The target is DNA-binding protein HU-beta from Actinomycetota.

Target sequence: MNKKELVDAIADRVGDKRTATEAVNAVLDTIQKAVASGDKVSITGFGAFEMVHKPARTARNPSTGAEIKVAESWGPKFRPGSDFKDLVNEGGKKVGKK

Starting nanobody (VHH), numbered sequentially along the chain: QVQLQESGGGLVQAGGSLRLSCAASGTLDKFGLLGWYRQAPGKEREFVATILRGGTTYYADSVKGRFTISRDNAKNTVYLQMNSLKPEDTAVYYCAVIDRFRPGNPYWGQGTQVTVSS

All structures and binding outcomes here are computed from modeled interfaces rather than measured.

In the first trial, F101E is expected to weaken binding sharply relative to the starting design. The binder's Phe101, in CDR3, rests against Thr30, Lys33 and Ala34 on a target helix and makes a backbone hydrogen bond to the target's Ser37. With glutamate there, the complex cannot be modeled with confidence. A carboxylate might seem a natural partner for Lys33, but this patch offers mostly methyl groups and the aliphatic stem of the lysine, which probably suit a nonpolar ring better than a charge that needs water.

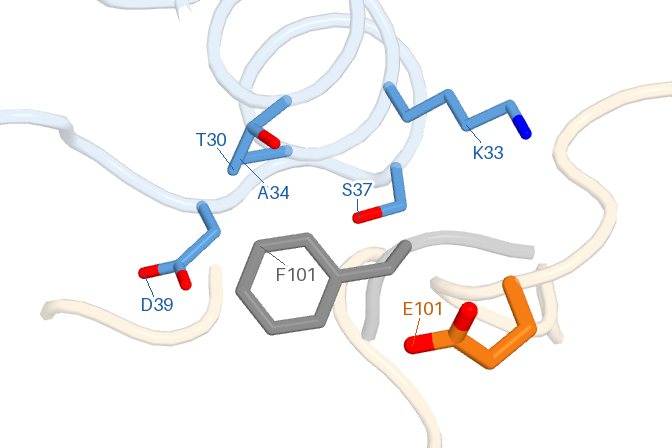
F101E beside target Thr30, Lys33, Ala34, Ser37 and Asp39, with the old side chain in gray, the new one in orange and the target's residues in blue. Dashes in these pictures mark polar contacts in a single prediction; the discussion ignores those that don't recur across predictions.

Consider next F101Y, which is predicted to bind far worse than the starting design. Tyrosine keeps the ring that lies against the target's Thr30, Lys33 and Ala34 and adds only a hydroxyl, yet no reliable binding arrangement emerges. The hydroxyl may lack room or a hydrogen-bonding partner. Taken with the glutamate result, this suggests that an aromatic ring is not enough and that the site dislikes a polar tip.

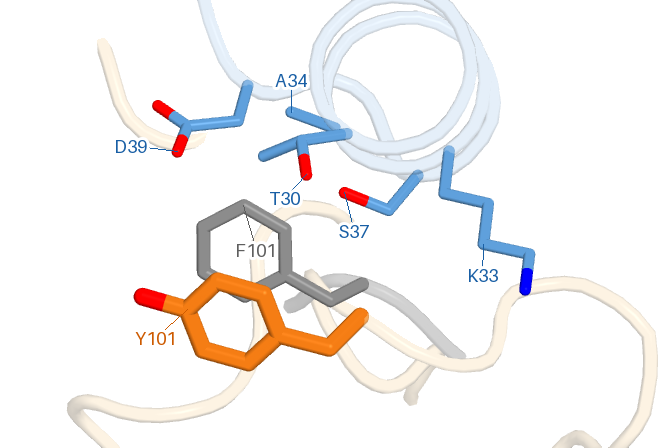
F101Y with target Thr30, Lys33, Ala34, Ser37 and Asp39.

Predicted affinity after G32N/Y58H stands far below that of the starting design. The binder's Gly32, in CDR1, only grazes the target's Ser37, Gly38 and Asp39. Its Tyr58, in CDR2, does much more, hydrogen bonding to the backbone of target Met51 and lying against Val52, His53 and Trp74 on the strands. The variant has no dependable placement on the target. Histidine may be too short to do the tyrosine's job, or asparagine may crowd the space that glycine leaves open; the trial cannot separate the two.

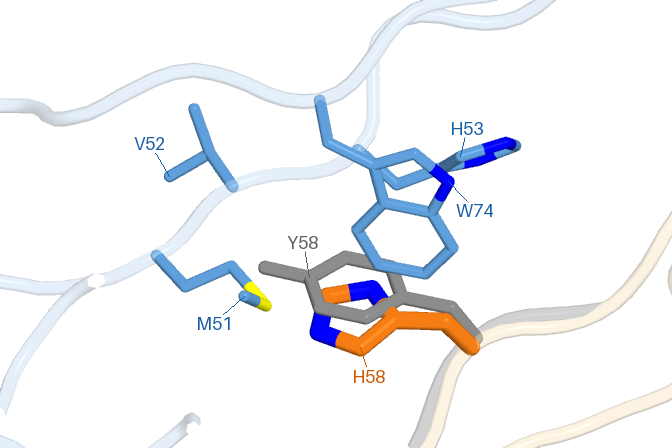
Y58H, with the variant laid onto the earlier design's pose, near target Met51, Val52, His53 and Trp74.

Modeling suggests that L52Y/Y58K greatly loosens binding compared with the starting design. Both positions are in the binder's CDR2, where Leu52 makes a hydrophobic contact with target Met51 and Tyr58 covers the neighboring strand surface. How the variant would dock is left uncertain. Tyrosine at 52 puts a larger, stiffer group against the methionine, while lysine at 58 replaces a flat ring with a flexible, charged chain. Either mutation could account for the loss.

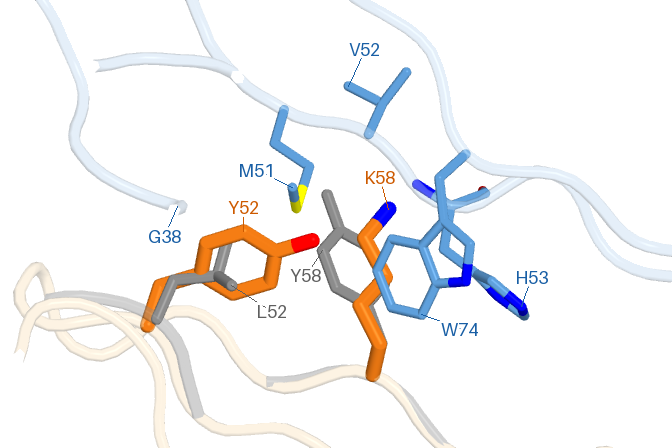
L52Y/Y58K superimposed on the earlier design's pose, with target Gly38, Met51, Val52, His53 and Trp74.

R102S versus the starting design: weaker in the prediction, though less severely than the preceding variants. The binder's Arg102, in CDR3, only brushes target Ser37, and serine does the same. The difference appears on either side of it, as the target's Lys33 loses contact with Phe101 and meets Pro103 instead. The arginine may help set the shape of the loop, but the contacts do not clearly explain the result.

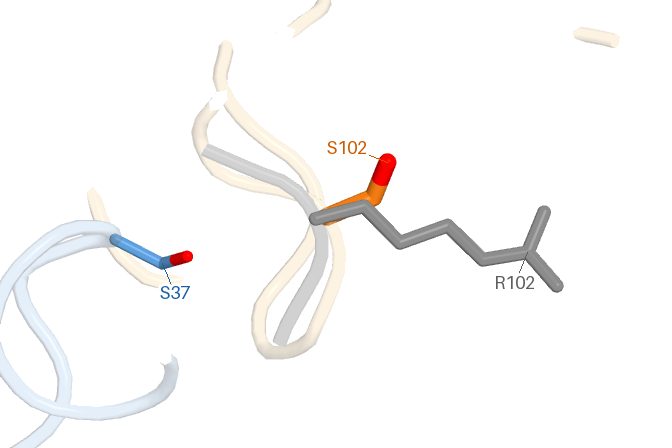
R102S next to target Ser37.

G32Y/P103K may render the binder much less potent than the starting design, according to the model. The binder's Pro103, in CDR3, sits against Ala36 and Ser37 at the end of the target helix, and Gly32 lies at the edge of the adjoining loop. With both replaced, no convincing complex forms in the prediction. Lysine gives up proline's compact shape and backbone restraint and brings a positive charge toward the target's Lys33, while tyrosine adds bulk where there was no side chain. Both are plausible causes.

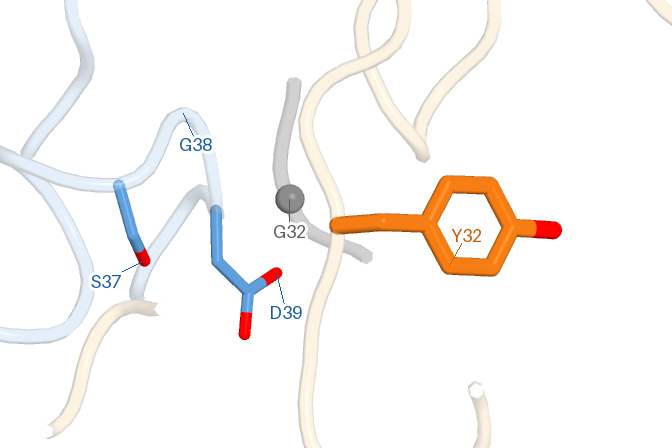
G32Y, with the variant placed on the earlier design's pose, near target Ser37, Gly38 and Asp39.

G32Y/Y59V is expected to weaken binding greatly relative to the starting design. The same CDR1 mutation is now paired with one at the binder's Tyr59, a CDR2 residue that makes only glancing contact with target His53. Again the model cannot settle on a bound position. The shared tyrosine raises the suspicion that position 32 has little room beside the target's Ser37, Gly38 and Asp39. However, valine at 59 could also disturb the support for CDR2.

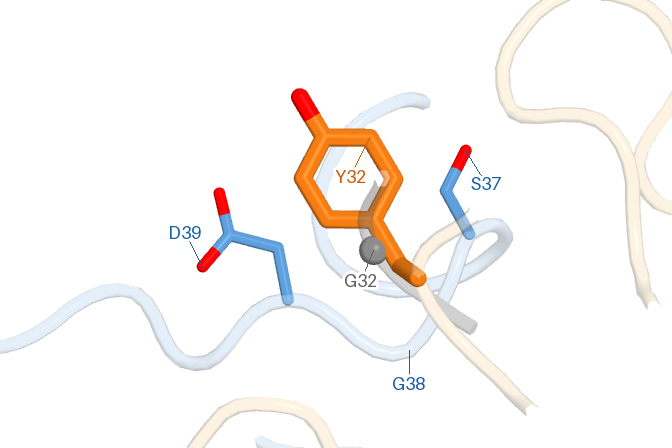
G32Y alongside target Ser37, Gly38 and Asp39.

Consider R53W, which is computed to bind far more weakly than the starting design. The binder's Arg53, in CDR2, lies against Asp39 in a target loop and forms a salt bridge with it. The tryptophan variant yields no trustworthy complex. An indole offers a broad surface but no charge to answer the carboxylate, so the likely reading is that this spot needs an ion pair more than it needs bulk.

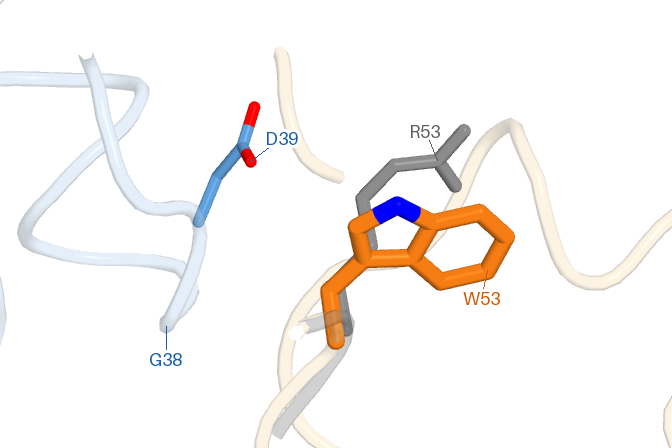
R53W with target Gly38 and Asp39.

Predicted affinity after R100K falls well below that of the starting design, a large loss. The binder's Arg100, in CDR3, also forms a salt bridge with target Asp39. Lysine preserves the charge, yet the variant cannot be positioned reliably. Arginine reaches farther, and its flat guanidinium group can engage both oxygens of a carboxylate, so geometry appears to matter here as well as charge.

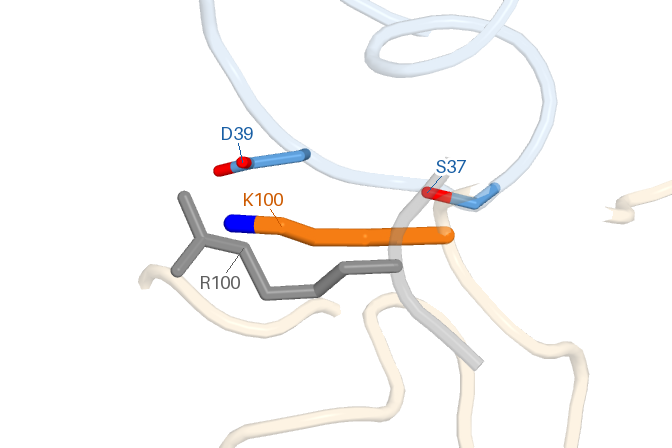
R100K near target Ser37 and Asp39.

Modeling indicates that G32R/L33N loosens binding drastically compared with the starting design. The binder's Leu33, in CDR1, makes a backbone-to-backbone hydrogen bond with target Ser37 and sets its side chain against Met51. No well-defined complex is found for the variant. Asparagine could in principle keep the backbone bond, but it is a poor partner for methionine. Arginine at 32 is near the acidic Asp39, but may not fit where glycine did. The blame cannot be assigned to either alone.

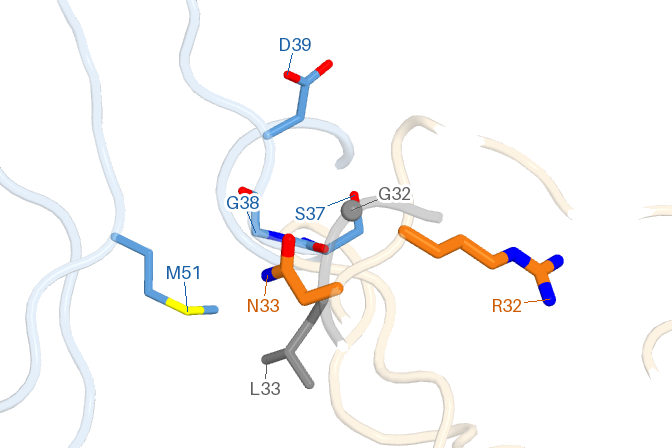
G32R/L33N overlaid on the earlier design's pose, with target Ser37, Gly38, Asp39 and Met51.

L52G versus the starting design: predicted to be far weaker. Glycine removes the side chain with which the binder's Leu52 meets target Met51, and the binding arrangement becomes uncertain. This mutation stands alone, so it shows that the leucine matters in the model. It probably helps bury the methionine, and glycine may also make CDR2 too flexible.

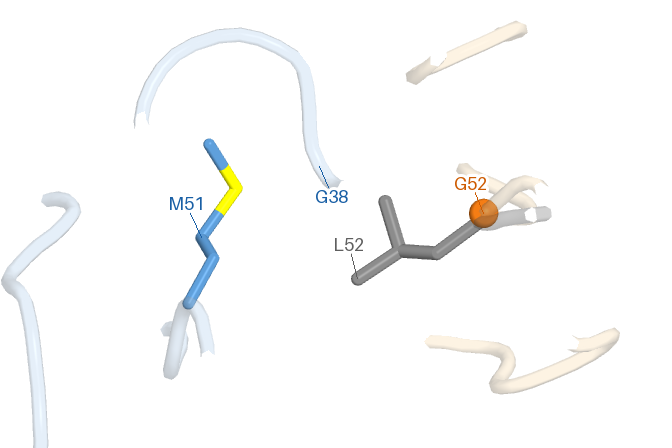
L52G beside target Gly38 and Met51.

L33F may render the binder more potent than the starting design, the prediction suggests. The binder's Phe33 keeps the backbone hydrogen bond to target Ser37, and its ring now reaches Trp74, whereas the leucine lay against Met51. A larger nonpolar side chain meeting an aromatic partner is a plausible source of the gain. There are trade-offs: the binder's Tyr58 loses Trp74, and Phe101 loses Lys33 and Ala34, while Pro103 picks up Lys33. That same handover of Lys33 accompanied R102S, so it is a poor guide to the outcome. L33F is carried forward as the best design so far.

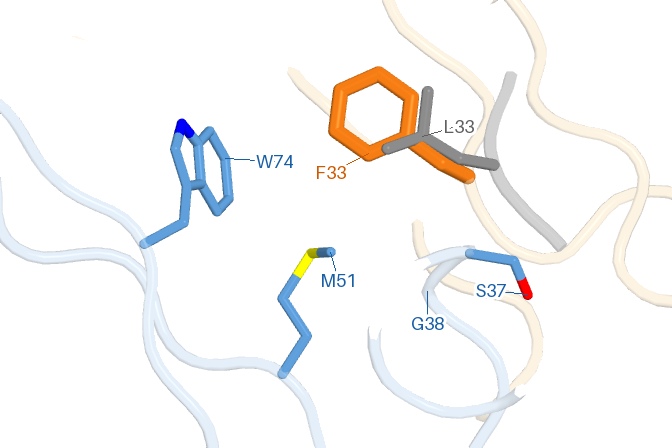
L33F with target Ser37, Gly38, Met51 and Trp74.

G32H/R100T is expected to bind much more weakly than the best design so far. In that design, the binder's Arg100 both rests on target Asp39 and forms a salt bridge with it, while Gly32 skims the same loop. The variant gives no credible docked structure. Threonine is short and neutral and cannot replace the ion pair, which agrees with the sensitivity seen for R100K. Histidine at 32 may add to the damage.

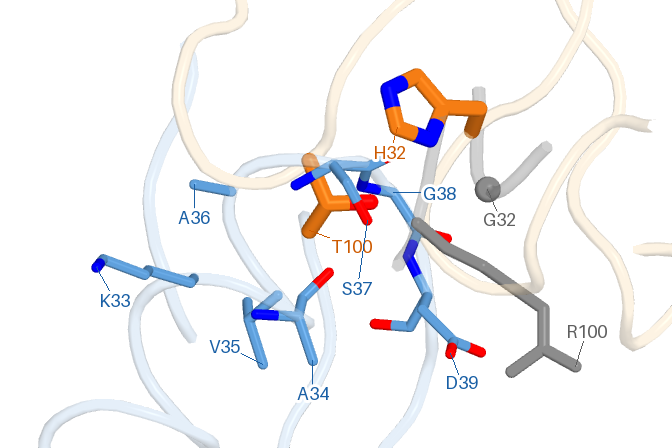
G32H/R100T laid onto the earlier design's pose, with the target stretch from Lys33 to Asp39.

Consider Y59W/D99E, which is predicted to improve on the binding of the best design so far. Neither binder position does much at the interface before or after: residue 59, in CDR2, just brushes target His53, and residue 99, in CDR3, just brushes Ser37. The change shows up at the binder's Phe101, which recovers its packing on Lys33 and Ala34 and shows its backbone hydrogen bond to Ser37. The effect therefore looks indirect, perhaps a better seating of the loops, and neither mutation can be credited alone. Both are kept alongside L33F.

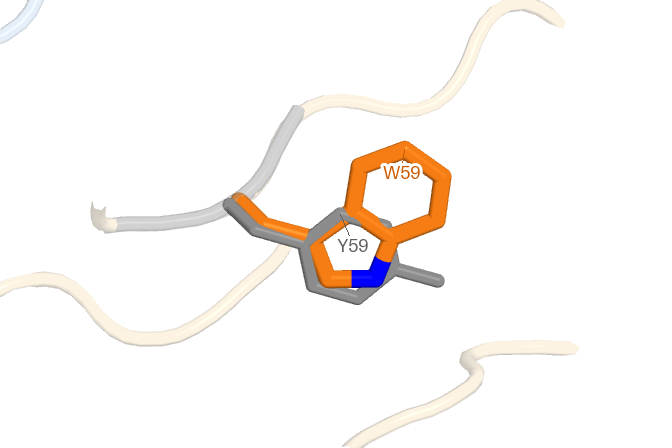
Y59W, with no target residue close enough to be drawn.

Computed affinity after W59I/F101V stands far below that of the best design so far. The binder's Trp59 had only a marginal contact with target His53, whereas Phe101 covered Thr30, Lys33 and Ala34 and bonded to Ser37. Neither replacement keeps a consistent contact with the target. Valine is nonpolar but probably too short to span the helix patch, in line with the earlier sensitivity at 101. Losing the aromatic ring at 59 may contribute too.

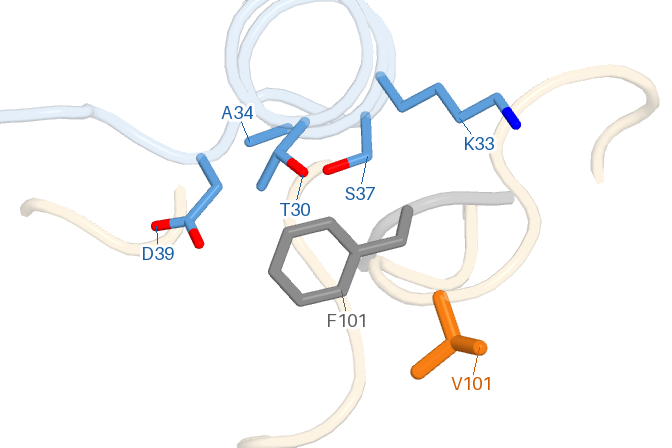
F101V with target Thr30, Lys33, Ala34, Ser37 and Asp39.

The modeled complex suggests that F33I/Y58K greatly loosens binding compared with the best design so far. There, the binder's Phe33 touches both Met51 and Trp74 of the target. Ile33 retains Met51 and the backbone bond to Ser37, but gives up Trp74 and leans on Ser37 and Gly38. Lys58 lies against His53 and Trp74, without the tyrosine's hydrogen bond to Met51 or its contact with Val52. Elsewhere, the binder's Arg53 loses its salt bridge to Asp39, Arg100 stops packing on that residue, and framework Asp61 parts from target Pro55. Removing both rings seems to unsettle the wider interface, though their shares are unknown.

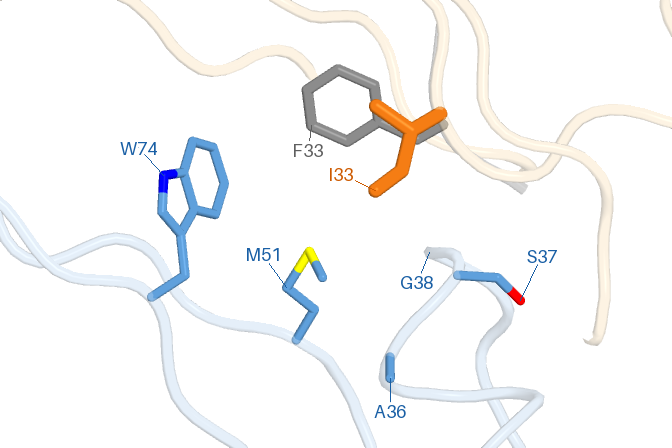
F33I near target Ala36, Ser37, Gly38, Met51 and Trp74.

The best design overall carries L33F/Y59W/D99E. It is predicted to bind far better than the starting design, with moderate confidence in its modeled interface.

Final sequence: QVQLQESGGGLVQAGGSLRLSCAASGTLDKFGFLGWYRQAPGKEREFVATILRGGTTYWADSVKGRFTISRDNAKNTVYLQMNSLKPEDTAVYYCAVIERFRPGNPYWGQGTQVTVSS

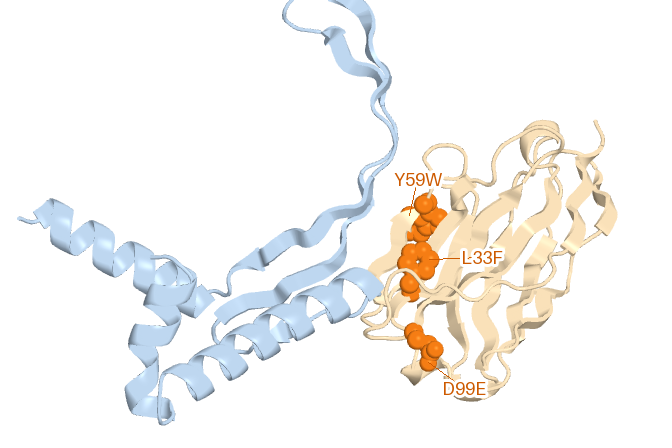
The whole final complex, with the target in pale blue, the binder in pale orange and the side chains that differ from the start as orange spheres.

The predictions favor a binder that covers the target's helix and strands with nonpolar side chains and meets Asp39 with arginines. On the helix, Thr30, Lys33 and Ala34 suit phenylalanine at binder position 101, with Ile98 and Pro103 packing around Ser37. That serine also takes backbone hydrogen bonds from positions 33 and 101. On the strands, Met51 and Trp74 favor phenylalanine at 33, Leu52 covers Met51, and Tyr58 bonds to its backbone while lying on Val52 and His53. Framework Phe47 and CDR2 Thr50 add packing around Trp74, although neither was varied. Trp59 and Glu99 are favored as a pair, apparently for indirect reasons.

The predictions argue against a polar tip at 101, stripping the side chain from 52, and replacing Arg53, Arg100 or Arg102, even with lysine in the case of 100. Gly32, Tyr58 and Pro103 are also best left in place, with the caveat that each was changed only together with another residue.